The surface that the binder came to cover on this bacterial ESX-1 secretion-associated protein was mostly helical, with a few loop residues alongside. It was rich in leucine, isoleucine and alanine, interspersed with aromatic, polar and positively charged side chains. The binder was a minibinder of 83 residues.

Target sequence: MAEHITVNPAQLSALSRSYQQISTRIDGLSTIVAAAPGSAELTSALPGSRIVPAASTTCGKWSESLLAACTNIDVIAQAADALAVSALAHEHDQSAALEKLSWSR

Starting binder sequence: PLLDEDEFRAKLEAFLKAADDSDDEEEREFARQFEDMLEKSLSELRDLKESMKSFVDDFIANSDDLSPAEKEFFKNIEKIIDS

Backbone model:
């Protein structure tokens, strides 16, 4: 019996790699954001300022949000890889791969 | 959602309003430089989200026989990107 493939595994793997690259870029952005208000030069220039601590808190929360986005994108990439593997091995198991994605709730 | 842009924008606007009310010119200038950096990071994030969406659109356009389940999978990805 011929193996049945209902999805293009090579294209799914390419999508996964592209999303991993985007996740890496967002991780780099989170690092830049986290470091921006905490420079020793800015803290020294504005001693006792309430603005510098507030900026640091805002950037910290933004950086945390960017890292959460990285996690979600990595889950999407992993799901695309799992679907690519499933397409090579299974004729009709795309529903099971989709159910492994907690992000789609 | 992938990012809570509305919550972030609300906190940023509250911060900028407090800084704009400051009598200290150096504090106001710091807040402007800080706003410029954050708005640049938001702009880069939008560009990355558009790239993610473009990859999905290109995949759908170039794929031959997408099942209804496969189409639903990619539509859910786009929904998360837009959230």
């Amino acid at each position: 019996m011929a193996e049945h493939i209902t999805v293009n595994p090579a294209q799914l793997s390419a999508l996964s790699r592209s999303y991993q690259q985007i996740s890496t870029r967002i991780d780099g952005l989170s690092t830049i954001v986290a470091a921006a208000p905490g420079s020793a030069e800015l803290t020294s220039a504005l001693p006792g300022s309430r603005i510098v601590p507030a900026a640091s808190t805002t950037c910290g929360k933004w950086s945390e949000s960017l890292l959460a986005a990285c996690t979600n994108i990595d889950v999407i990439a992993q799901a695309a890889d799992a679907l690519a593997v499933s397409a090579l091995a299974h004729e009709h198991d795309q529903s099971a791969a989709l159910e492994k994605l907690s992000w789609s709730r | 959602p992938l990012l809570d842009e509305d919550e972030f924008r609300a906190k940023l606007e509250a911060f900028l309003k407090a800084a704009d009310d400051s009598d200290d010119e150096e504090e106001r200038e710091f807040a402007r430089q800080f706003e410029d950096m954050l708005e640049k990071s938001l702009s880069e994030l939008r560009d990355l989200k558009e790239s993610m969406k473009s990859f999905v659109d290109d995949f759908i356009a170039n794929s031959d026989d997408l099942s209804p389940a496969e189409k639903e999978f990619f539509k859910n990805i786009e929904k998360i990107i837009d959230s």

Every verdict on binding came from assessing the interface of a predicted structure, so neither structures nor outcomes were measured. Each design was made from, and compared with, the best one so far, called the incumbent. Edits always refer to binder residues.

## Design 1: L3M, E27S and I77M

Predicted affinity fell with L3M in the opening loop, E27S in helix 2 and I77M in helix 3. Neither this design nor the start could be placed reliably on the target, so contacts could not explain the fall. The start remained the incumbent.

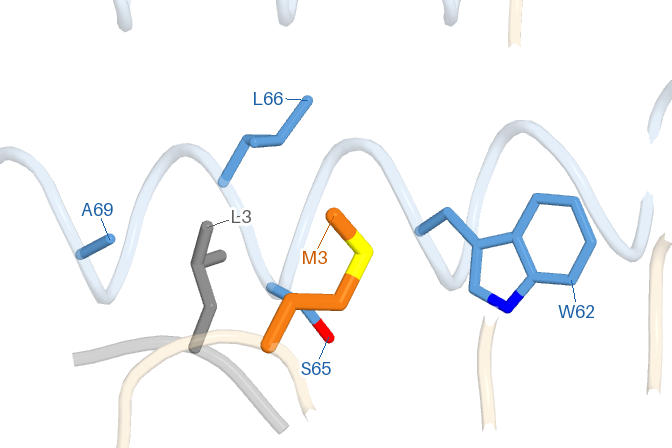
L3M is shown with target W62, S65, L66 and A69, with the old side chain gray, the new one orange and target residues blue. Only one of the repeated predictions is pictured each time, with dashes for its possible hydrogen bonds; the discussion ignores those that don't recur across predictions.

## Design 2: L2Y and E27I

Pairing L2Y in the loop with E27I in helix 2 made the binder less likely to bind, by the model. Its placement was again uncertain, leaving no trustworthy contacts to interpret, and both edits were dropped.

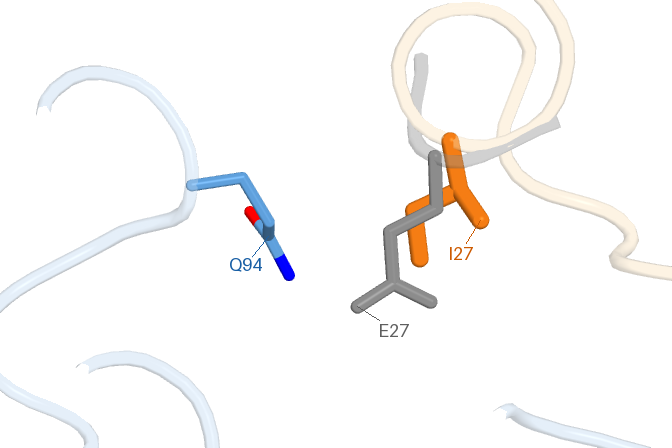
E27I is shown with target Q94, with the old binder laid onto the new pose.

## Design 3: K11Y

With K11Y in helix 1, predicted affinity rose. The binder now had a well-defined position, with its tyrosine against target T58 and K61. The ring may have helped, but so might removing a positive charge that would have sat near the target's K61. This design became the incumbent.

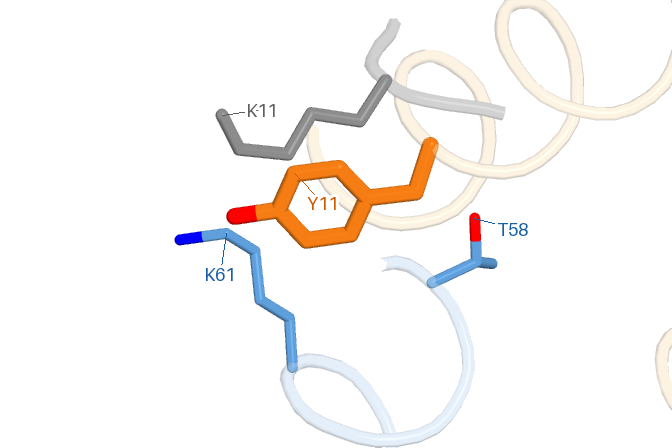
K11Y is shown with target T58 and K61.

## Design 4: L2Y and E44V

L2Y together with E44V in helix 2 lowered predicted affinity. In the incumbent, binder L2 lay against target A69 and I73, while binder E44 formed a salt bridge with target R25 and touched L29. The edited binder had no reliable placement, and neither edit could be singled out. Both were discarded.

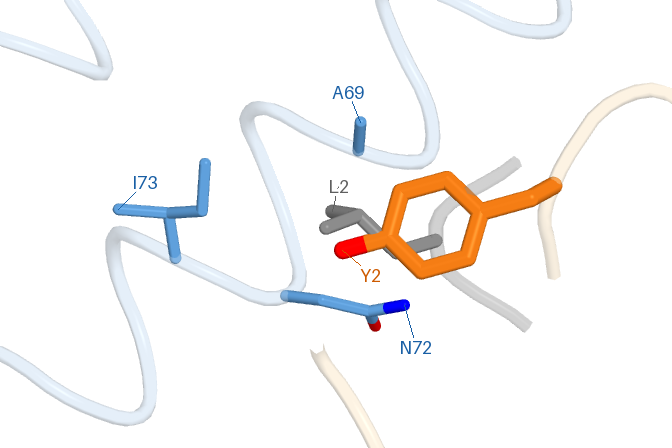
L2Y is shown with target A69, N72 and I73.

## Design 5: F15M

F15M in helix 1 left predicted affinity about the same. Phenylalanine had covered target I51, A54 and A55, whereas methionine kept only A55. Binder F30 also left target P37 and took over L46 from binder E27. A flexible hydrophobic side chain seemed adequate, but the incumbent kept F15.

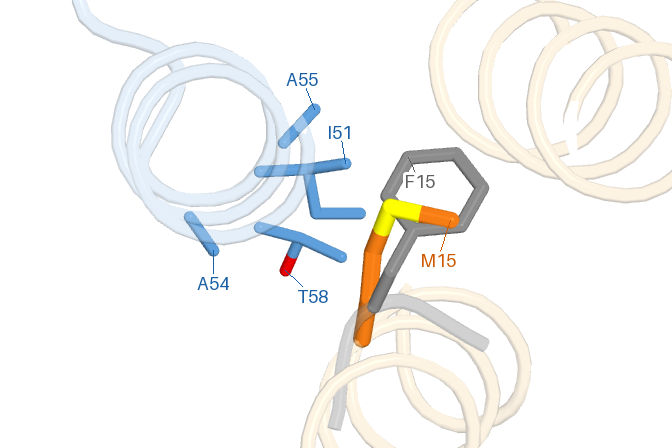
F15M is shown with target I51, A54, A55 and T58.

## Design 6: Y11G and D24N

The design carrying Y11G and the loop edit D24N was about as likely to bind as the incumbent, by the model. Glycine lost target K61 and only grazed T58, while binder position 24 stayed at the fringe of target L46. Unless D24N compensated, the earlier gain probably owed more to losing lysine than to adding a ring. Neither edit was kept.

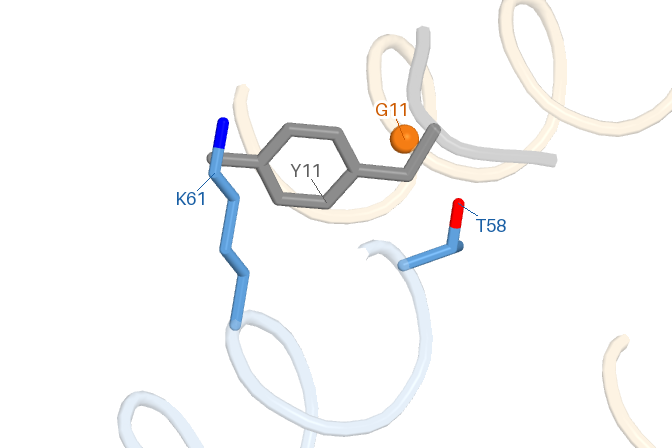
Y11G is shown with target T58 and K61.

## Design 7: E27V

Predicted affinity fell steeply with E27V alone. The glutamate had rested against target L46 and I51 and hydrogen-bonded to S49; with valine, the binder could no longer be placed with confidence. Valine's short, branched side chain cannot form that hydrogen bond and suits helices less well, either of which might explain the loss. E27 stayed.

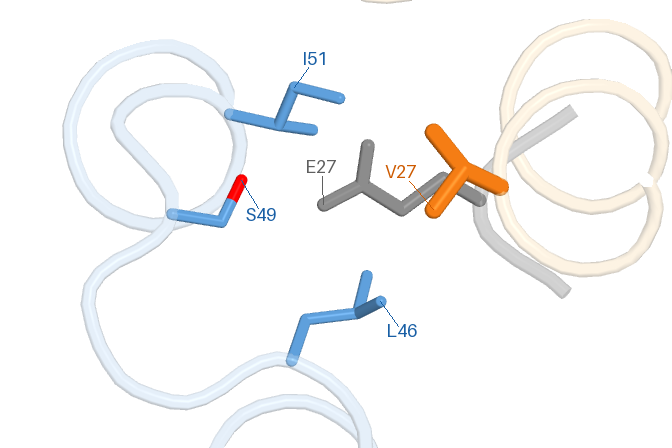
E27V is shown with target L46, S49 and I51.

## Design 8: E27D and F73M

E27D with F73M in helix 3 made binding less likely, by the model. Binder F73 had lain on target A79 and A80, but the new design had no dependable pose and was set aside. Aspartate keeps glutamate's charge with less reach, so it may have fallen short of target S49, although F73M could also have been responsible.

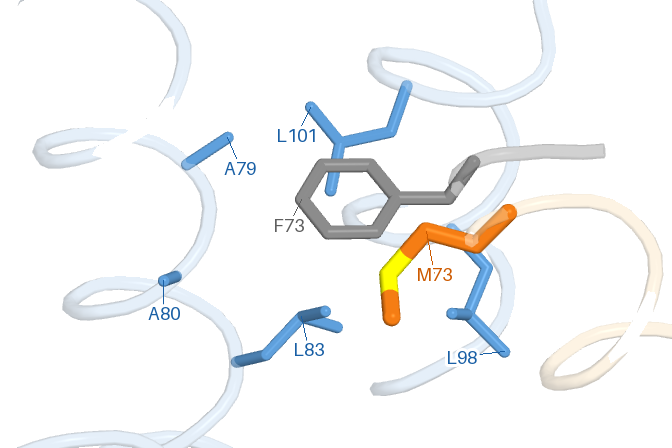
F73M is shown with target A79, A80, L83, L98 and L101.

## Design 9: P1S

P1S, at the binder's N terminus, made no real difference to predicted affinity. Proline's faint contact with target N72 became a backbone hydrogen bond, and binder F30 shifted from target P37 to L46. A bond at a mobile chain end may be worth little, and the incumbent stood.

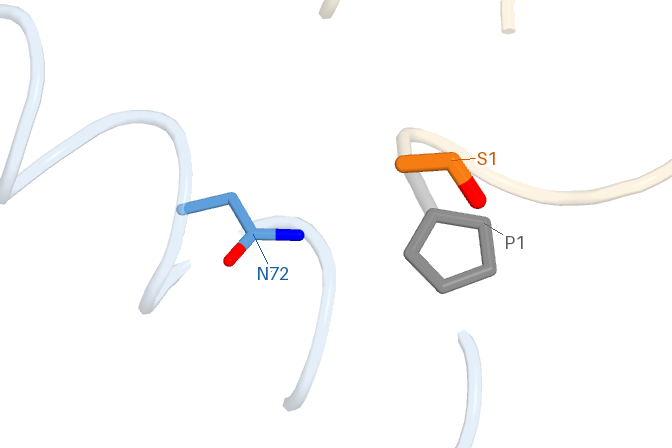
P1S is shown with target N72.

## Design 10: L38F and E44I

Predicted affinity held steady with L38F and E44I, both in helix 2. Phenylalanine met target W62 as leucine had, while isoleucine gave up the salt bridge to target R25 and only brushed L29. Binder L45 gained target L29, and binder F73 gained target L98 and L101. The salt bridge thus appeared replaceable, at least in this combination, which was not carried forward.

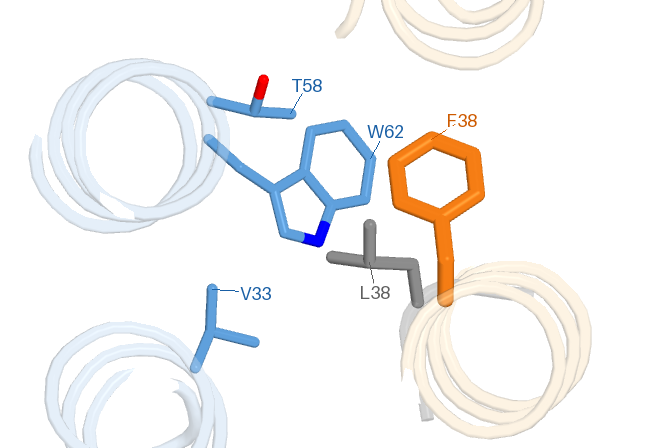
L38F is shown with target V33, T58 and W62.

## Design 11: D4N, F8L and A18V

D4N in the loop, with F8L and A18V in helix 1, made the binder far more likely to bind, by the model. Binder position 4 had no stable target contact either way, and position 8 stayed against target W62. Valine at 18 settled onto target R50 and A54, which alanine had scarcely reached, while binder F30 lost target P37.

Better filling at position 18 was a plausible cause, but leucine might also have fitted the tryptophan better, and no design separated the edits. All three entered the incumbent.

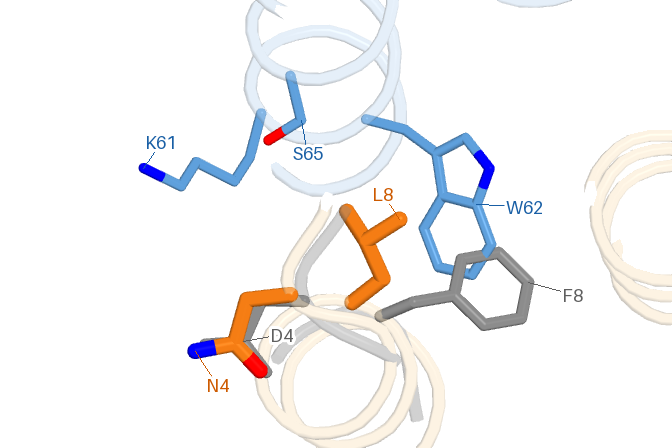
F8L and D4N are shown with target K61, W62 and S65.

## Design 12: L2N and L12E

L2N plus L12E in helix 1 brought predicted affinity down. Binder L2 had nestled against target A69 and I73, whereas asparagine only skimmed S65, A69 and N72. Binder position 12 remained marginally in touch with target T58 and W62, and binder L38 lost target V33. Polar side chains probably suited this largely nonpolar region poorly, and both leucines were retained.

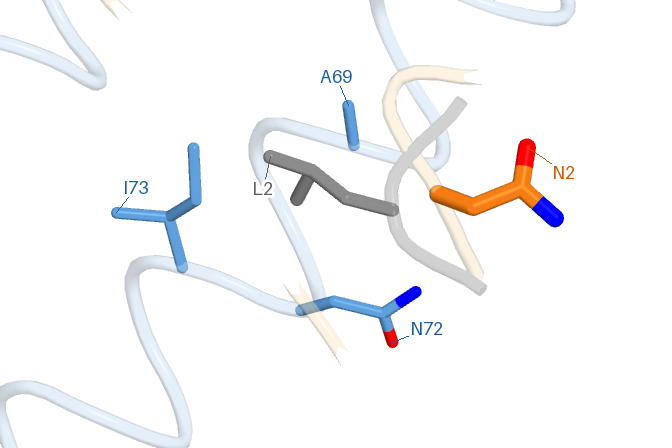
L2N is shown with target A69, N72 and I73.

## Design 13: F59I and A69G

Predicted affinity rose with F59I in helix 2 and A69G in helix 3. Phenylalanine had contacted target V7, Q11 and L12; isoleucine contacted Q11 and L15. Binder F55 traded target Y19 and I22 for A14, and binder Y11 gained target T57. Binder position 69 made no lasting contact before or after. Repacking around position 59 may have helped, though an indirect effect of glycine could not be excluded. Both edits were kept.

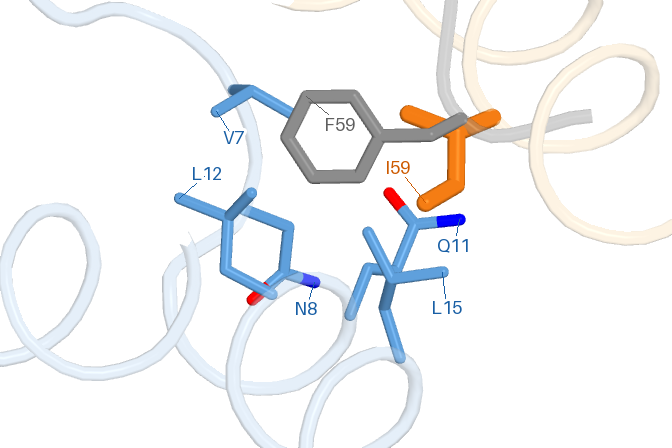
F59I is shown with target V7, N8, Q11, L12 and L15.

## Design 14: L66A, E70R and F73W

L66A in a loop, with E70R and F73W in helix 3, left predicted affinity essentially unchanged. Alanine lost leucine's faint contact with target T6 and V7. Binder E70 had touched target I5, T6 and V7 and hydrogen-bonded to the latter two; arginine kept only a bond to the T6 backbone and contact with V7. Tryptophan exchanged target A79 for L12 while holding A80 and L83. Gains and losses, here and elsewhere, may have cancelled, and the incumbent stayed.

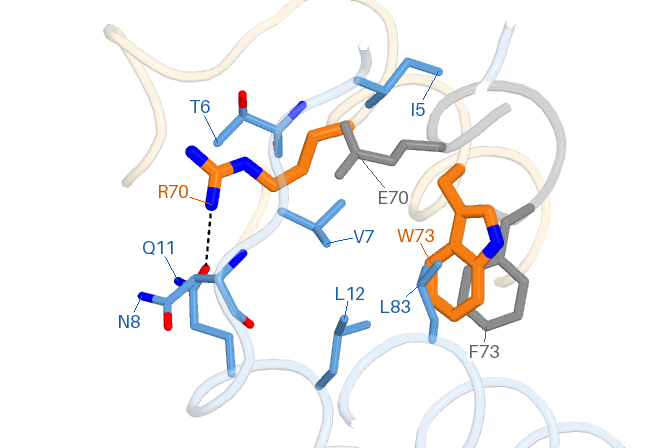
F73W and E70R are shown with target I5, T6, V7, L12 and L83.

## Design 15: D36S and S41I

With D36S and S41I in helix 2, binding became more likely, by the model. Binder position 36 had no consistent target partner in either form. Serine at 41 had hardly reached target L29, V33 and W62, whereas isoleucine pressed against L29 and W62. Among other shifts, binder M37 moved from target V33 to A36. A larger nonpolar side chain plausibly suited this hydrophobic patch, although D36S may have contributed. This design became the incumbent.

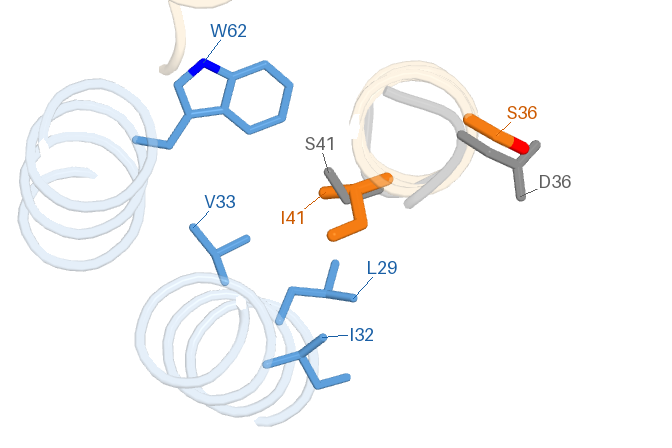
S41I and D36S are shown with target L29, I32, V33 and W62.

## Design 16: L66P and S67P

The loop edits L66P and S67P scarcely moved predicted affinity. Binder position 66 remained peripheral, while proline at 67 lay against target H4 and T6, where serine had only grazed T6. Binder D21 lost its salt bridge to target R50, and binder I59 swapped target Q11 for V7. These changes may have offset one another, and neither proline was adopted.

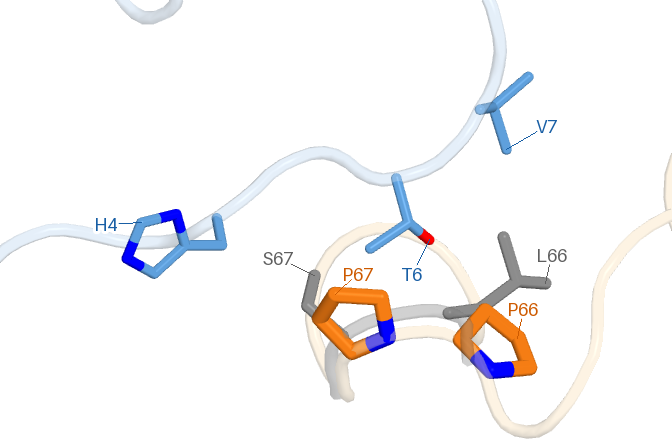
S67P and L66P are shown with target H4, T6 and V7.

## The final binder

Design 15 was the best overall, with predicted affinity far above that of the start and a confidently modelled interface. It carried D4N, F8L, K11Y, A18V, D36S, S41I, F59I and A69G.

Final binder sequence: PLLNEDELRAYLEAFLKVADDSDDEEEREFARQFESMLEKILSELRDLKESMKSFVDDIIANSDDLSPGEKEFFKNIEKIIDS

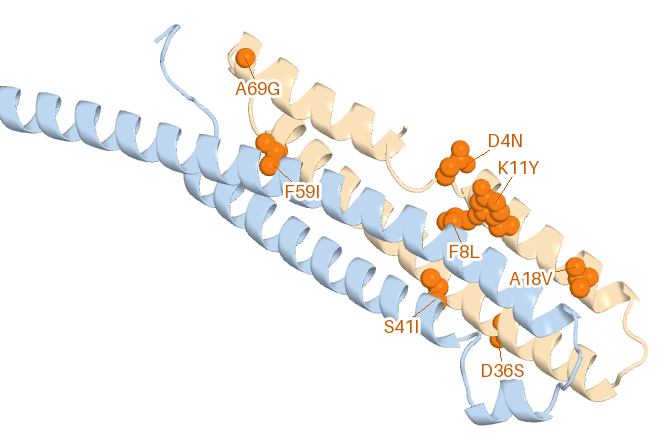
The whole final complex is shown with the target pale blue, the binder pale orange and side chains that differ from the start as orange spheres.

## What this target wanted

The predictions favored a broad hydrophobic face. Binder L8, L38, I41 and L42 gathered around target W62, while binder F15, V18, F30 and F34 covered the region around target I51, A54 and A55. Binder L48, M52, F55 and I59 followed the target helix from Q11 to I26, and binder F73, I77 and I80 covered target I76 to L83. Branched aliphatic side chains at binder positions 8, 18, 41 and 59 accompanied predicted gains, always alongside other edits.

Among polar contacts, the predictions most clearly favored glutamate at binder position 27, hydrogen-bonded to target S49. Every design replacing it fared worse, though only valine was tested alone. The salt bridges of binder D21 and E44, and some hydrogen bonding by E70, appeared more negotiable.

The predictions argued against lysine at binder position 11, near target K61, although an aromatic ring seemed optional there. Less firmly, since the edits came in pairs, they also argued against replacing the leucines at binder positions 2 and 12 with more polar side chains.